# A helical minibinder on the surface of a PadR domain

The binder covered a mixed surface on the N-terminal domain of a PadR transcription regulator from Ignavibacteria. A helical patch offered aromatic and aliphatic side chains beside an aspartate, with a tyrosine-bearing loop on one side and a loop and strand rich in arginine and lysine on the other.

Target sequence: MKYLSRPEEFVLLIIYQIEGEAYGNNIRKQLTEMTGKYWSIGSVYVQLDRLENKGYVKSYTGKATAERGGRAKRCYEITKEGFERLVEIQKTNKMFWNNIPDLSFEKKK

Starting binder: SRAERQRELKLAAYFLFSAAAAGIESNPELRESISEAEYERLQLEAQEEFLDKLKGYIDSVSENPEDAAFLEGLYADLYADYLSNKAELDQ

The two are predicted to dock like this:
Amino acid sequence: MKYLSRPEEFVLLIIYQIEGEAYGNNIRKQLTEMTGKYWSIGSVYVQLDRLENKGYVKSYTGKATAERGGRAKRCYEITKEGFERLVEIQKTNKMFWNNIPDLSFEKKK
Amino acid sequence: SRAERQRELKLAAYFLFSAAAAGIESNPELRESISEAEYERLQLEAQEEFLDKLKGYIDSVSENPEDAAFLEGLYADLYADYLSNKAELDQ
Repeated sequence: MKYLSRPEEFVLLIIYQIEGEAYGNNIRKQLTEMTGKYWSIGSVYVQLDRLENKGYVKSYTGKATAERGGRAKRCYEITKEGFERLVEIQKTNKMFWNNIPDLSFEKKK
Repeated sequence: SRAERQRELKLAAYFLFSAAAAGIESNPELRESISEAEYERLQLEAQEEFLDKLKGYIDSVSENPEDAAFLEGLYADLYADYLSNKAELDQ
């Protein structure tokens, strides 16, 4: 079993959920939006490399678009193994959260 | 093995990339003081700086043609990503 750091888990989840092709810069923007923290493109490439080495994502040459000056870019998709790893992570998280009452910033009712 | 060596070279390059941007990520006061547009411009500048450093690193390993050729391929890929990112920002 290969463990995922929090950043690796976030990147893998984004690749799974993103509409269209996932690539370094749109993954970075989604990370920033979802965490409220700015992320560098270099950090994202480190996470993508780690995930690819673990067999959880694979890369391919994506479609060129006019917005990118007609340039193709390296894109990533989740593998079967990557999806199975997310299922395991979700199950583990549910086990921990099932024993935690609903939390809020307000006082407990 | 050759694959393991190439992965080590790629990770070294990506850590150079992360270091170029580390001041932005590690400085919460900076995050609060700049707009999203300013942050995106800084990220593009960090990509430029990284590509310059990678080019210098390729020169430093030029005596090993396999290492140099591998890193030149990586540079080409990342430069294309940079140009794509620059085009998106200039929209």

The 91-residue binder laid helix 1 across target Y45 and D49, brought helices 2 and 3 up to target Y38, and ran helix 4 past target R68, R71 and R74. Every structure and outcome here was computed, and no affinity was measured. Each candidate carried binder mutations made on the baseline, the best design up to that point.

## The two flanking loops

The first candidate changed L to Q at position 83 and A to E at position 87, and was a poorer predicted binder. L83 had rested against target R71 and A87 against target R68, and the variant could not be placed reliably. Arginine has a hydrocarbon stem, which may have suited the nonpolar originals better. The starting design remained the baseline.

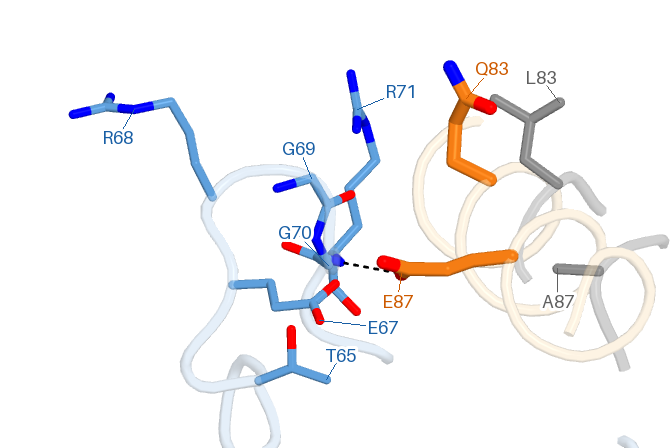
A87E and L83Q near target E67, R68 and R71, with old side chains gray, new ones orange and target residues blue. Here and below, any dashes link polar atoms that lie close in one sampled model; a bond that most other predictions lack is treated as absent in the text.

Next came S to Q at position 26 and Y to W at position 39, with a positive predicted effect. Neither residue at 26 touched the target consistently. In helix 3, the tryptophan kept the tyrosine's packing on target Y38 and its hydrogen bond to the target W39 backbone, while also lying against target W39 and S40. The broader ring plausibly covered more of this loop, though it was not tested alone. Both mutations were carried forward.

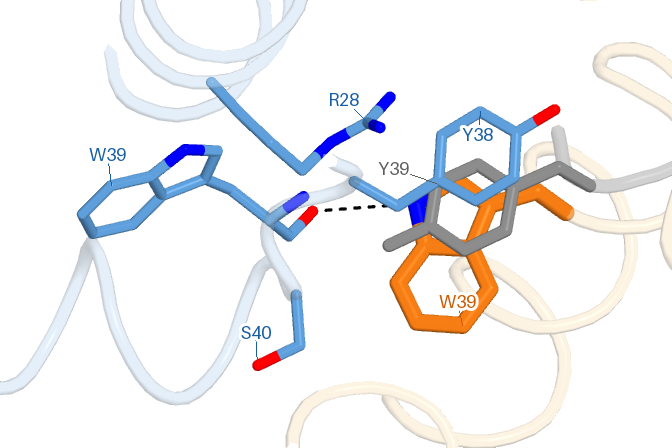
Y39W beside target R28, Y38, W39 and S40.

## The charged contacts

Changing D to M at position 77 and E to N at position 88 was predicted to be severely damaging, and the pair was dropped. D77 had formed a salt bridge with target R74, while E88 had paired with target K73 and hydrogen-bonded to target Y23 and N25. No dependable pose emerged, perhaps because helix 4 lost both charge pairs at once.

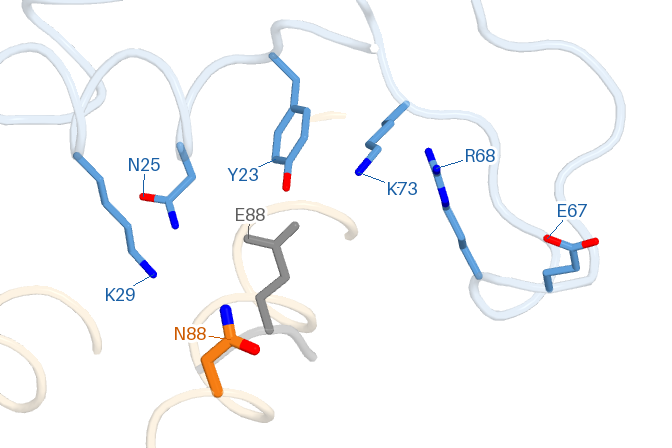
E88N among target Y23, N25, R68 and K73.

A candidate with K to E at position 10, S to A at position 35 and D to G at position 81 was a much poorer predicted binder. Its placement was uncertain, but the old contacts suggested reasons. Reversing the charge of K10 would turn a salt bridge with target D49 into repulsion, and glycine would remove the hydrogen bond from D81 to the target R74 backbone. S35 had only grazed target Y38. The baseline stood.

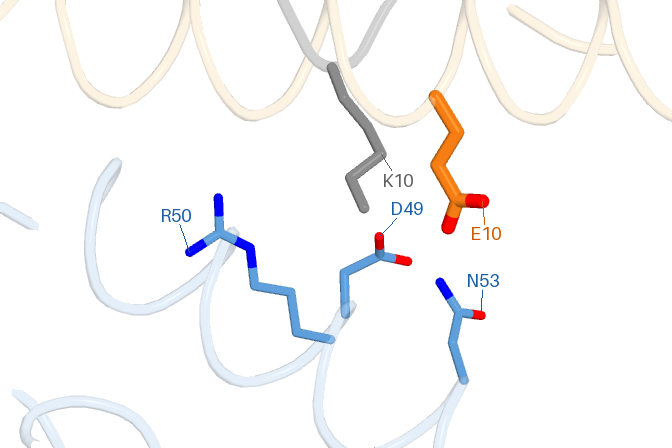
K10E laid onto the earlier pose, near target D49, R50 and N53.

## The helical patch and its rim

Together, Q to Y at position 43, L to F at position 78 and N to D at position 85 were predicted to boost binding. Q43 had contacted target R28, S40 and I41, whereas the tyrosine lay against target N25. F78 presented an aromatic ring to target Y45, where the leucine had packed, and D85 made a salt bridge of a hydrogen bond to target K73. Binder S18 also gained hydrogen bonds to target S40 and G42. Any of these could have contributed, and all three mutations entered the baseline.

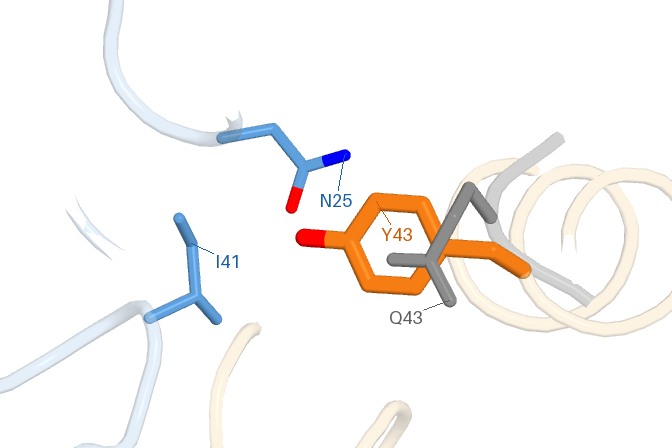
Q43Y near target N25 and I41, with the old binder laid onto the new pose.

For F to I at position 78 with S to D at position 84, the predicted effect was strongly negative, and neither was kept. The variant had no convincing pose. Branched isoleucine may have fitted target Y45 less well than leucine or phenylalanine. S84 had been tucked among target R68, R71 and K73, where aspartate might have been too bulky despite its complementary charge.

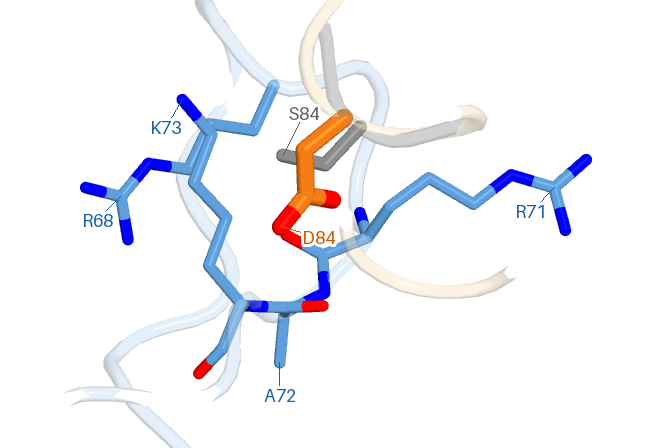
S84D laid onto the earlier pose, among target R68, R71, A72 and K73.

The candidate carrying L to G at position 11 and Y to L at position 43 was predicted to diminish binding sharply. The leucine at 43 met target R28 and S40 instead of N25, and binder S18 lost both of its new hydrogen bonds. L11 had only brushed target V46, but glycine could have loosened helix 1. The baseline was unchanged.

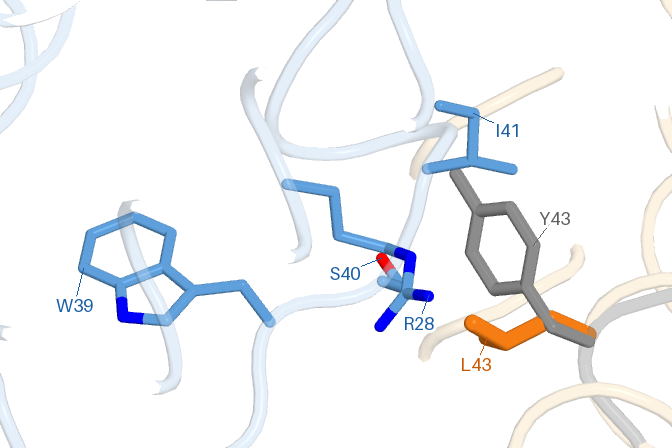
Y43L near target R28, W39, S40 and I41, with the old binder laid onto the new pose.

## Helix 4 along the basic loop and strand

With S to A at position 33 and D to M at position 77, the design became a much better predicted binder and the new baseline. Position 33 had no persistent target contact either way, though alanine may have steadied helix 2. M77 traded the salt bridge with target R74 for packing against that arginine. Further along, binder S84 gained hydrogen bonds to target R68 and the R71 backbone, and binder D85 paired with target R68. The same methionine had fared badly earlier, so its effect seemed to depend on the accompanying residues.

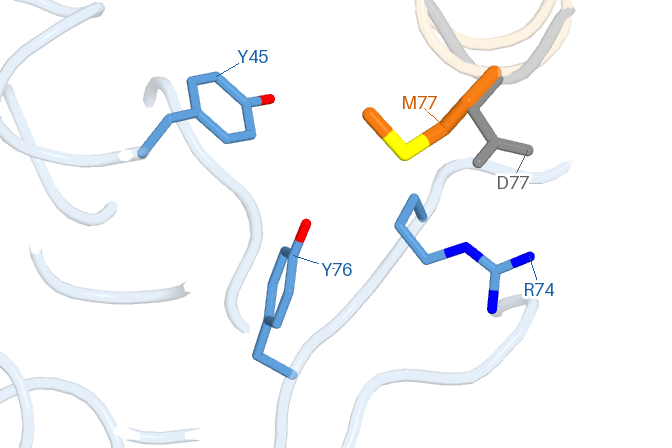
D77M beside target Y45, R74 and Y76.

The combination of F to R at position 15, W to Y at position 39 and E to N at position 88 was predicted to be advantageous. Position 15 made no lasting target contact, and the tryptophan at 39 had by now drifted to the margin, where tyrosine also stayed. N88 gave up a salt bridge with target R68 but still packed against it and kept a backbone hydrogen bond with target E67. The gains appeared elsewhere, as binder Y14 hydrogen-bonded to target D49 and binder Q26 to target Y38. The mutated residues' own contacts did not explain the result. All three were carried forward.

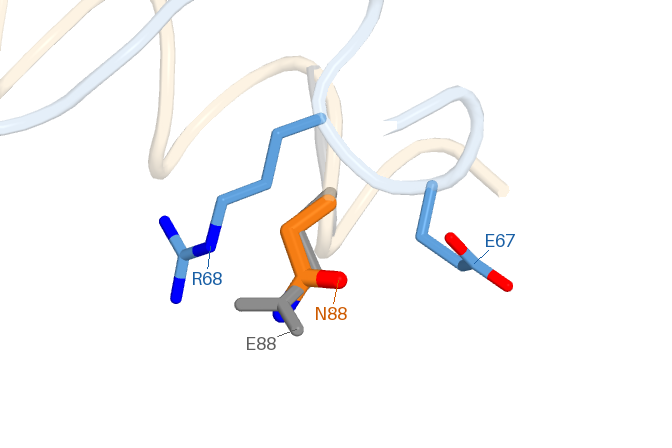
E88N beside target E67 and R68.

Replacing D with Q at position 81 and Q with R at position 91 was predicted to be highly damaging, so the baseline held. Q81 still touched target K73 and reached target Y23, but lacked the aspartate's hydrogen bond to the target R74 backbone. At the binder's C terminus, R91 lost the glutamine's hold on target E67. Both mutations also made the binder less complementary in charge to this basic region.

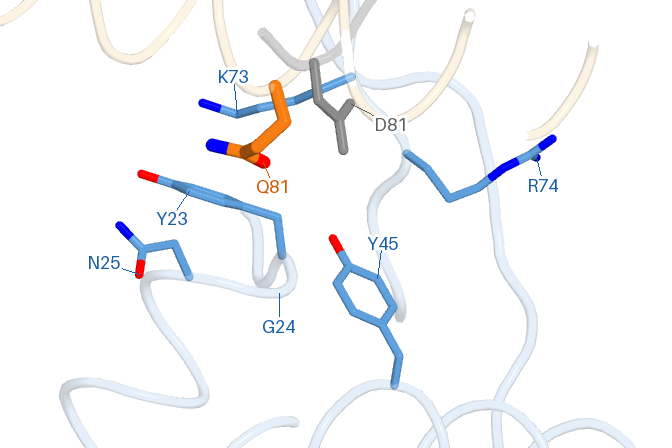
D81Q among target Y23, N25, Y45, K73 and R74.

## Helix 1 and the loop contacts on either side

Another candidate took Y to H at position 14, S to D at position 18 and Q to T at position 26, and was a far poorer predicted binder. Y14 had spanned target G42, Y45, V46 and D49, a reach histidine would probably lack. S18 had hydrogen-bonded to target S40 and G42, and Q26 to target Y38. With no trustworthy pose, the losses could not be separated, and the set was discarded.

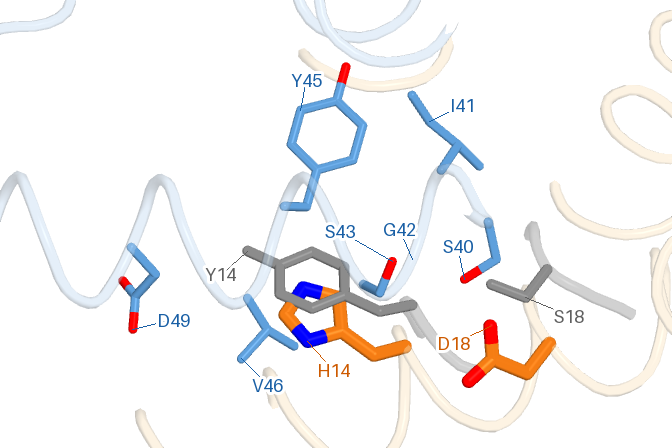
Y14H and S18D near target S40, G42, Y45, V46 and D49.

The predicted effect of E to N at position 25 and Q to E at position 26 was negative. N25 kept the hydrogen bond to the target I41 backbone but lost the packing on that residue and the salt bridge with target R28. E26 still lay against target Y38 without hydrogen-bonding to it. Moving the charge along by one position apparently suited neither site, and the baseline stayed.

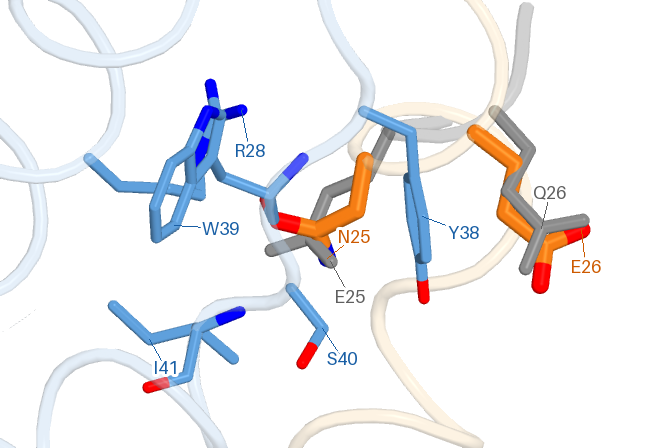
E25N and Q26E beside target R28, Y38, S40 and I41.

Substituting K to R at position 10 and S to G at position 84 was predicted to weaken binding greatly. The model could not settle on a pose, and both were set aside. Arginine could in principle still have paired with target D49. Glycine, however, removed the hydroxyl from a residue that had hydrogen-bonded to target R68 and R71, and may have destabilized helix 4.

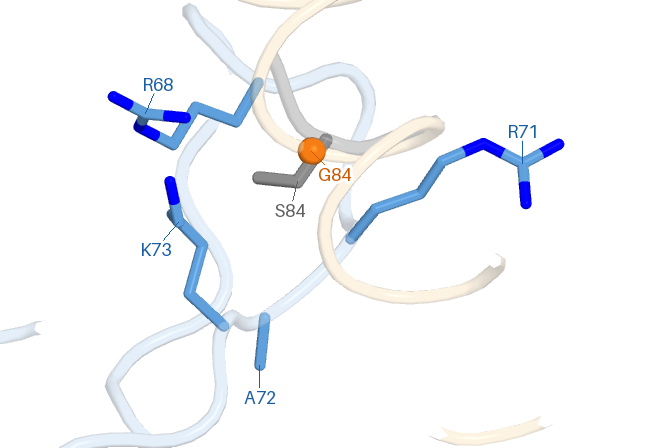
S84G laid onto the earlier pose, among target R68, R71, A72 and K73.

A candidate with E to V at position 25, Q to M at position 26 and N to E at position 88 was a markedly poorer predicted binder and was not kept. V25 and M26 still packed on target Y38, but the polar links to target R28, I41 and Y38 disappeared. E88 paired with target K73 and left target E67 and R68. Nonpolar contact seemed an inadequate replacement for those directional bonds.

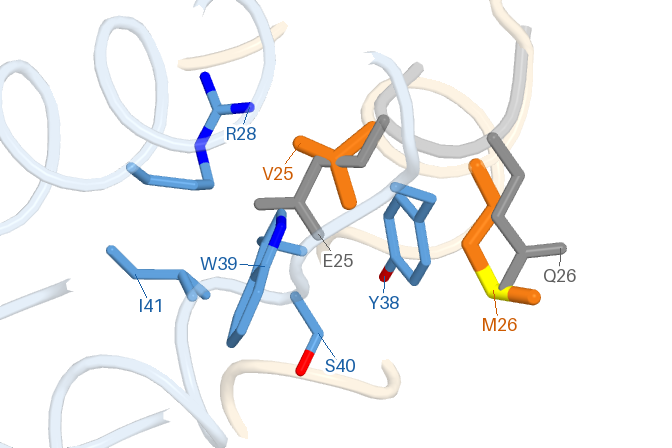
E25V and Q26M beside target R28, Y38, S40 and I41.

Changing Q to F at position 26, E to K at position 40 and A to G at position 87 had a large negative predicted effect. No reliable complex was modelled. Phenylalanine could not reproduce the glutamine's hydrogen bond to target Y38, lysine would be expected to repel the glutamate's former partner, target K29, and glycine removed the methyl group facing target R68. The baseline was retained.

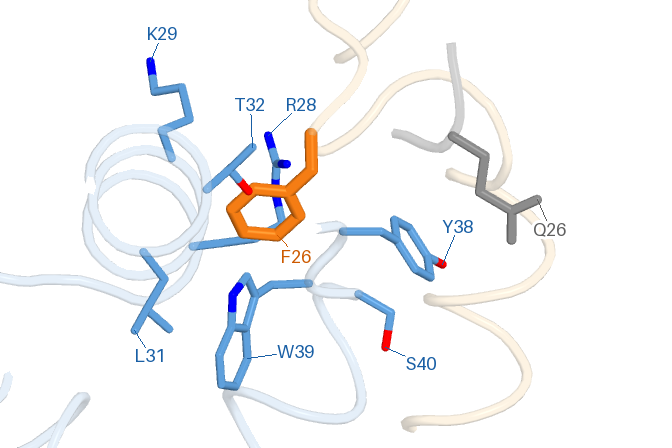
Q26F laid onto the earlier pose, near target R28, K29, Y38 and W39.

The set of E to W at position 25, F to W at position 78 and S to Q at position 84 was predicted to be very damaging. Each enlarged a side chain already in contact, at target R28, Y45 and R68 respectively, and the tryptophan at 25 also forfeited a salt bridge. Crowding was plausible, though the pose was too uncertain to show it. None was adopted.

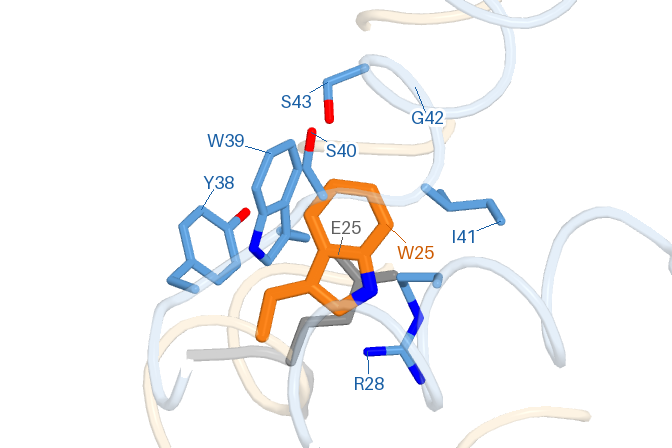
E25W laid onto the earlier pose, near target R28, Y38, S40 and I41.

## Aromatic contacts on the helical patch

Mutating F to M at position 17 and N to E at position 88 was predicted to diminish binding substantially, leaving the baseline in place. M17 touched target I41 and Y45 as the phenylalanine had, and E88 regained its salt bridge with target R68. Yet binder Y14 lost contact with target D49, and binder E25 stopped packing on target I41. Since earlier baselines had carried E88, the missing ring at 17 was a reasonable but unproven suspect.

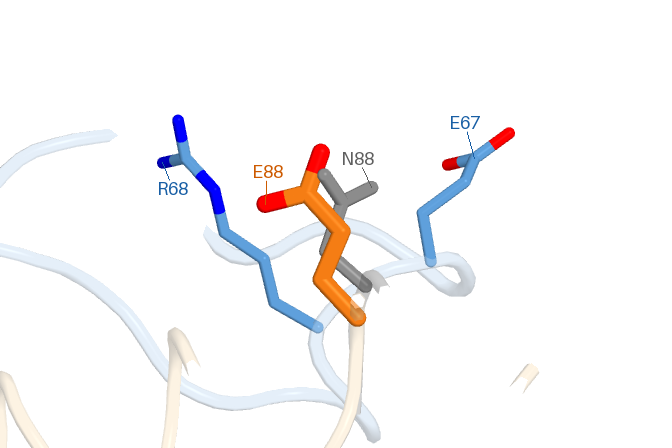
N88E beside target E67 and R68.

With Q to I at position 26, Y to H at position 43 and A to Y at position 80, the candidate was a much poorer predicted binder and was dropped. It could not be positioned with confidence. Isoleucine had no way to hydrogen-bond to target Y38, histidine may have been too short to reach target N25 as tyrosine had, and a ring at 80 may have crowded target A72, which alanine had only skimmed.

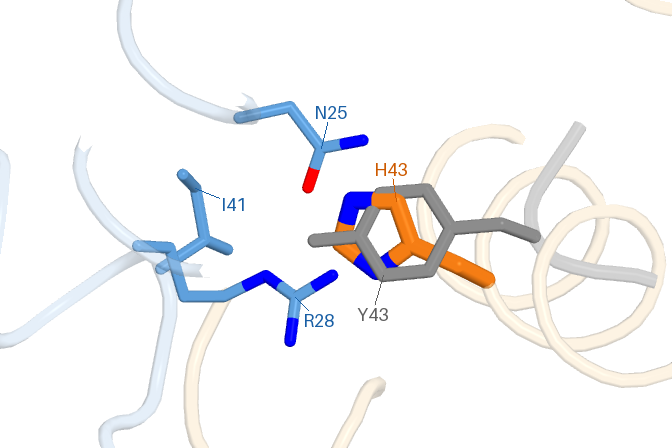
Y43H near target N25, R28 and I41.

## The interface as a whole

The best design came from the ninth candidate and was a far better predicted binder than the start, with a confidently modelled interface. It carried R15, Q26, A33, Y43, M77, F78, D85 and N88, with position 39 back to its original tyrosine.

Final binder: SRAERQRELKLAAYRLFSAAAAGIEQNPELREAISEAEYERLYLEAQEEFLDKLKGYIDSVSENPEDAAFLEGLYAMFYADYLSDKANLDQ

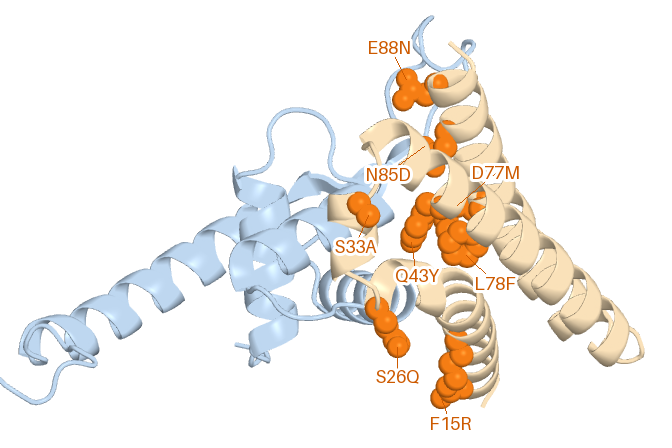
The final complex, with the target pale blue, the binder pale orange and side chains that differ from the start as orange spheres.

The predictions favored aromatic binder residues at 14, 17 and 78 around target Y45, with K10 and the Y14 hydroxyl engaging target D49 and a small serine at 18 bonding to target S40 and G42. At the rim, they favored E25 and E40 opposite target R28 and K29, Q26 against target Y38, and Y43 against target N25. Along helix 4, the preferred pattern combined packing by M77, L83 and A87 on the target's arginines with acidic D81 and D85 near target K73, a compact S84, and neutral N88 and Q91 at target E67.

Because mutations came in groups, these were preferences for combinations. The predictions argued against reversing paired charges, putting glycine into the contacting helices, enlarging closely fitted side chains, and replacing the polar residues at 25 and 26 with hydrophobic ones.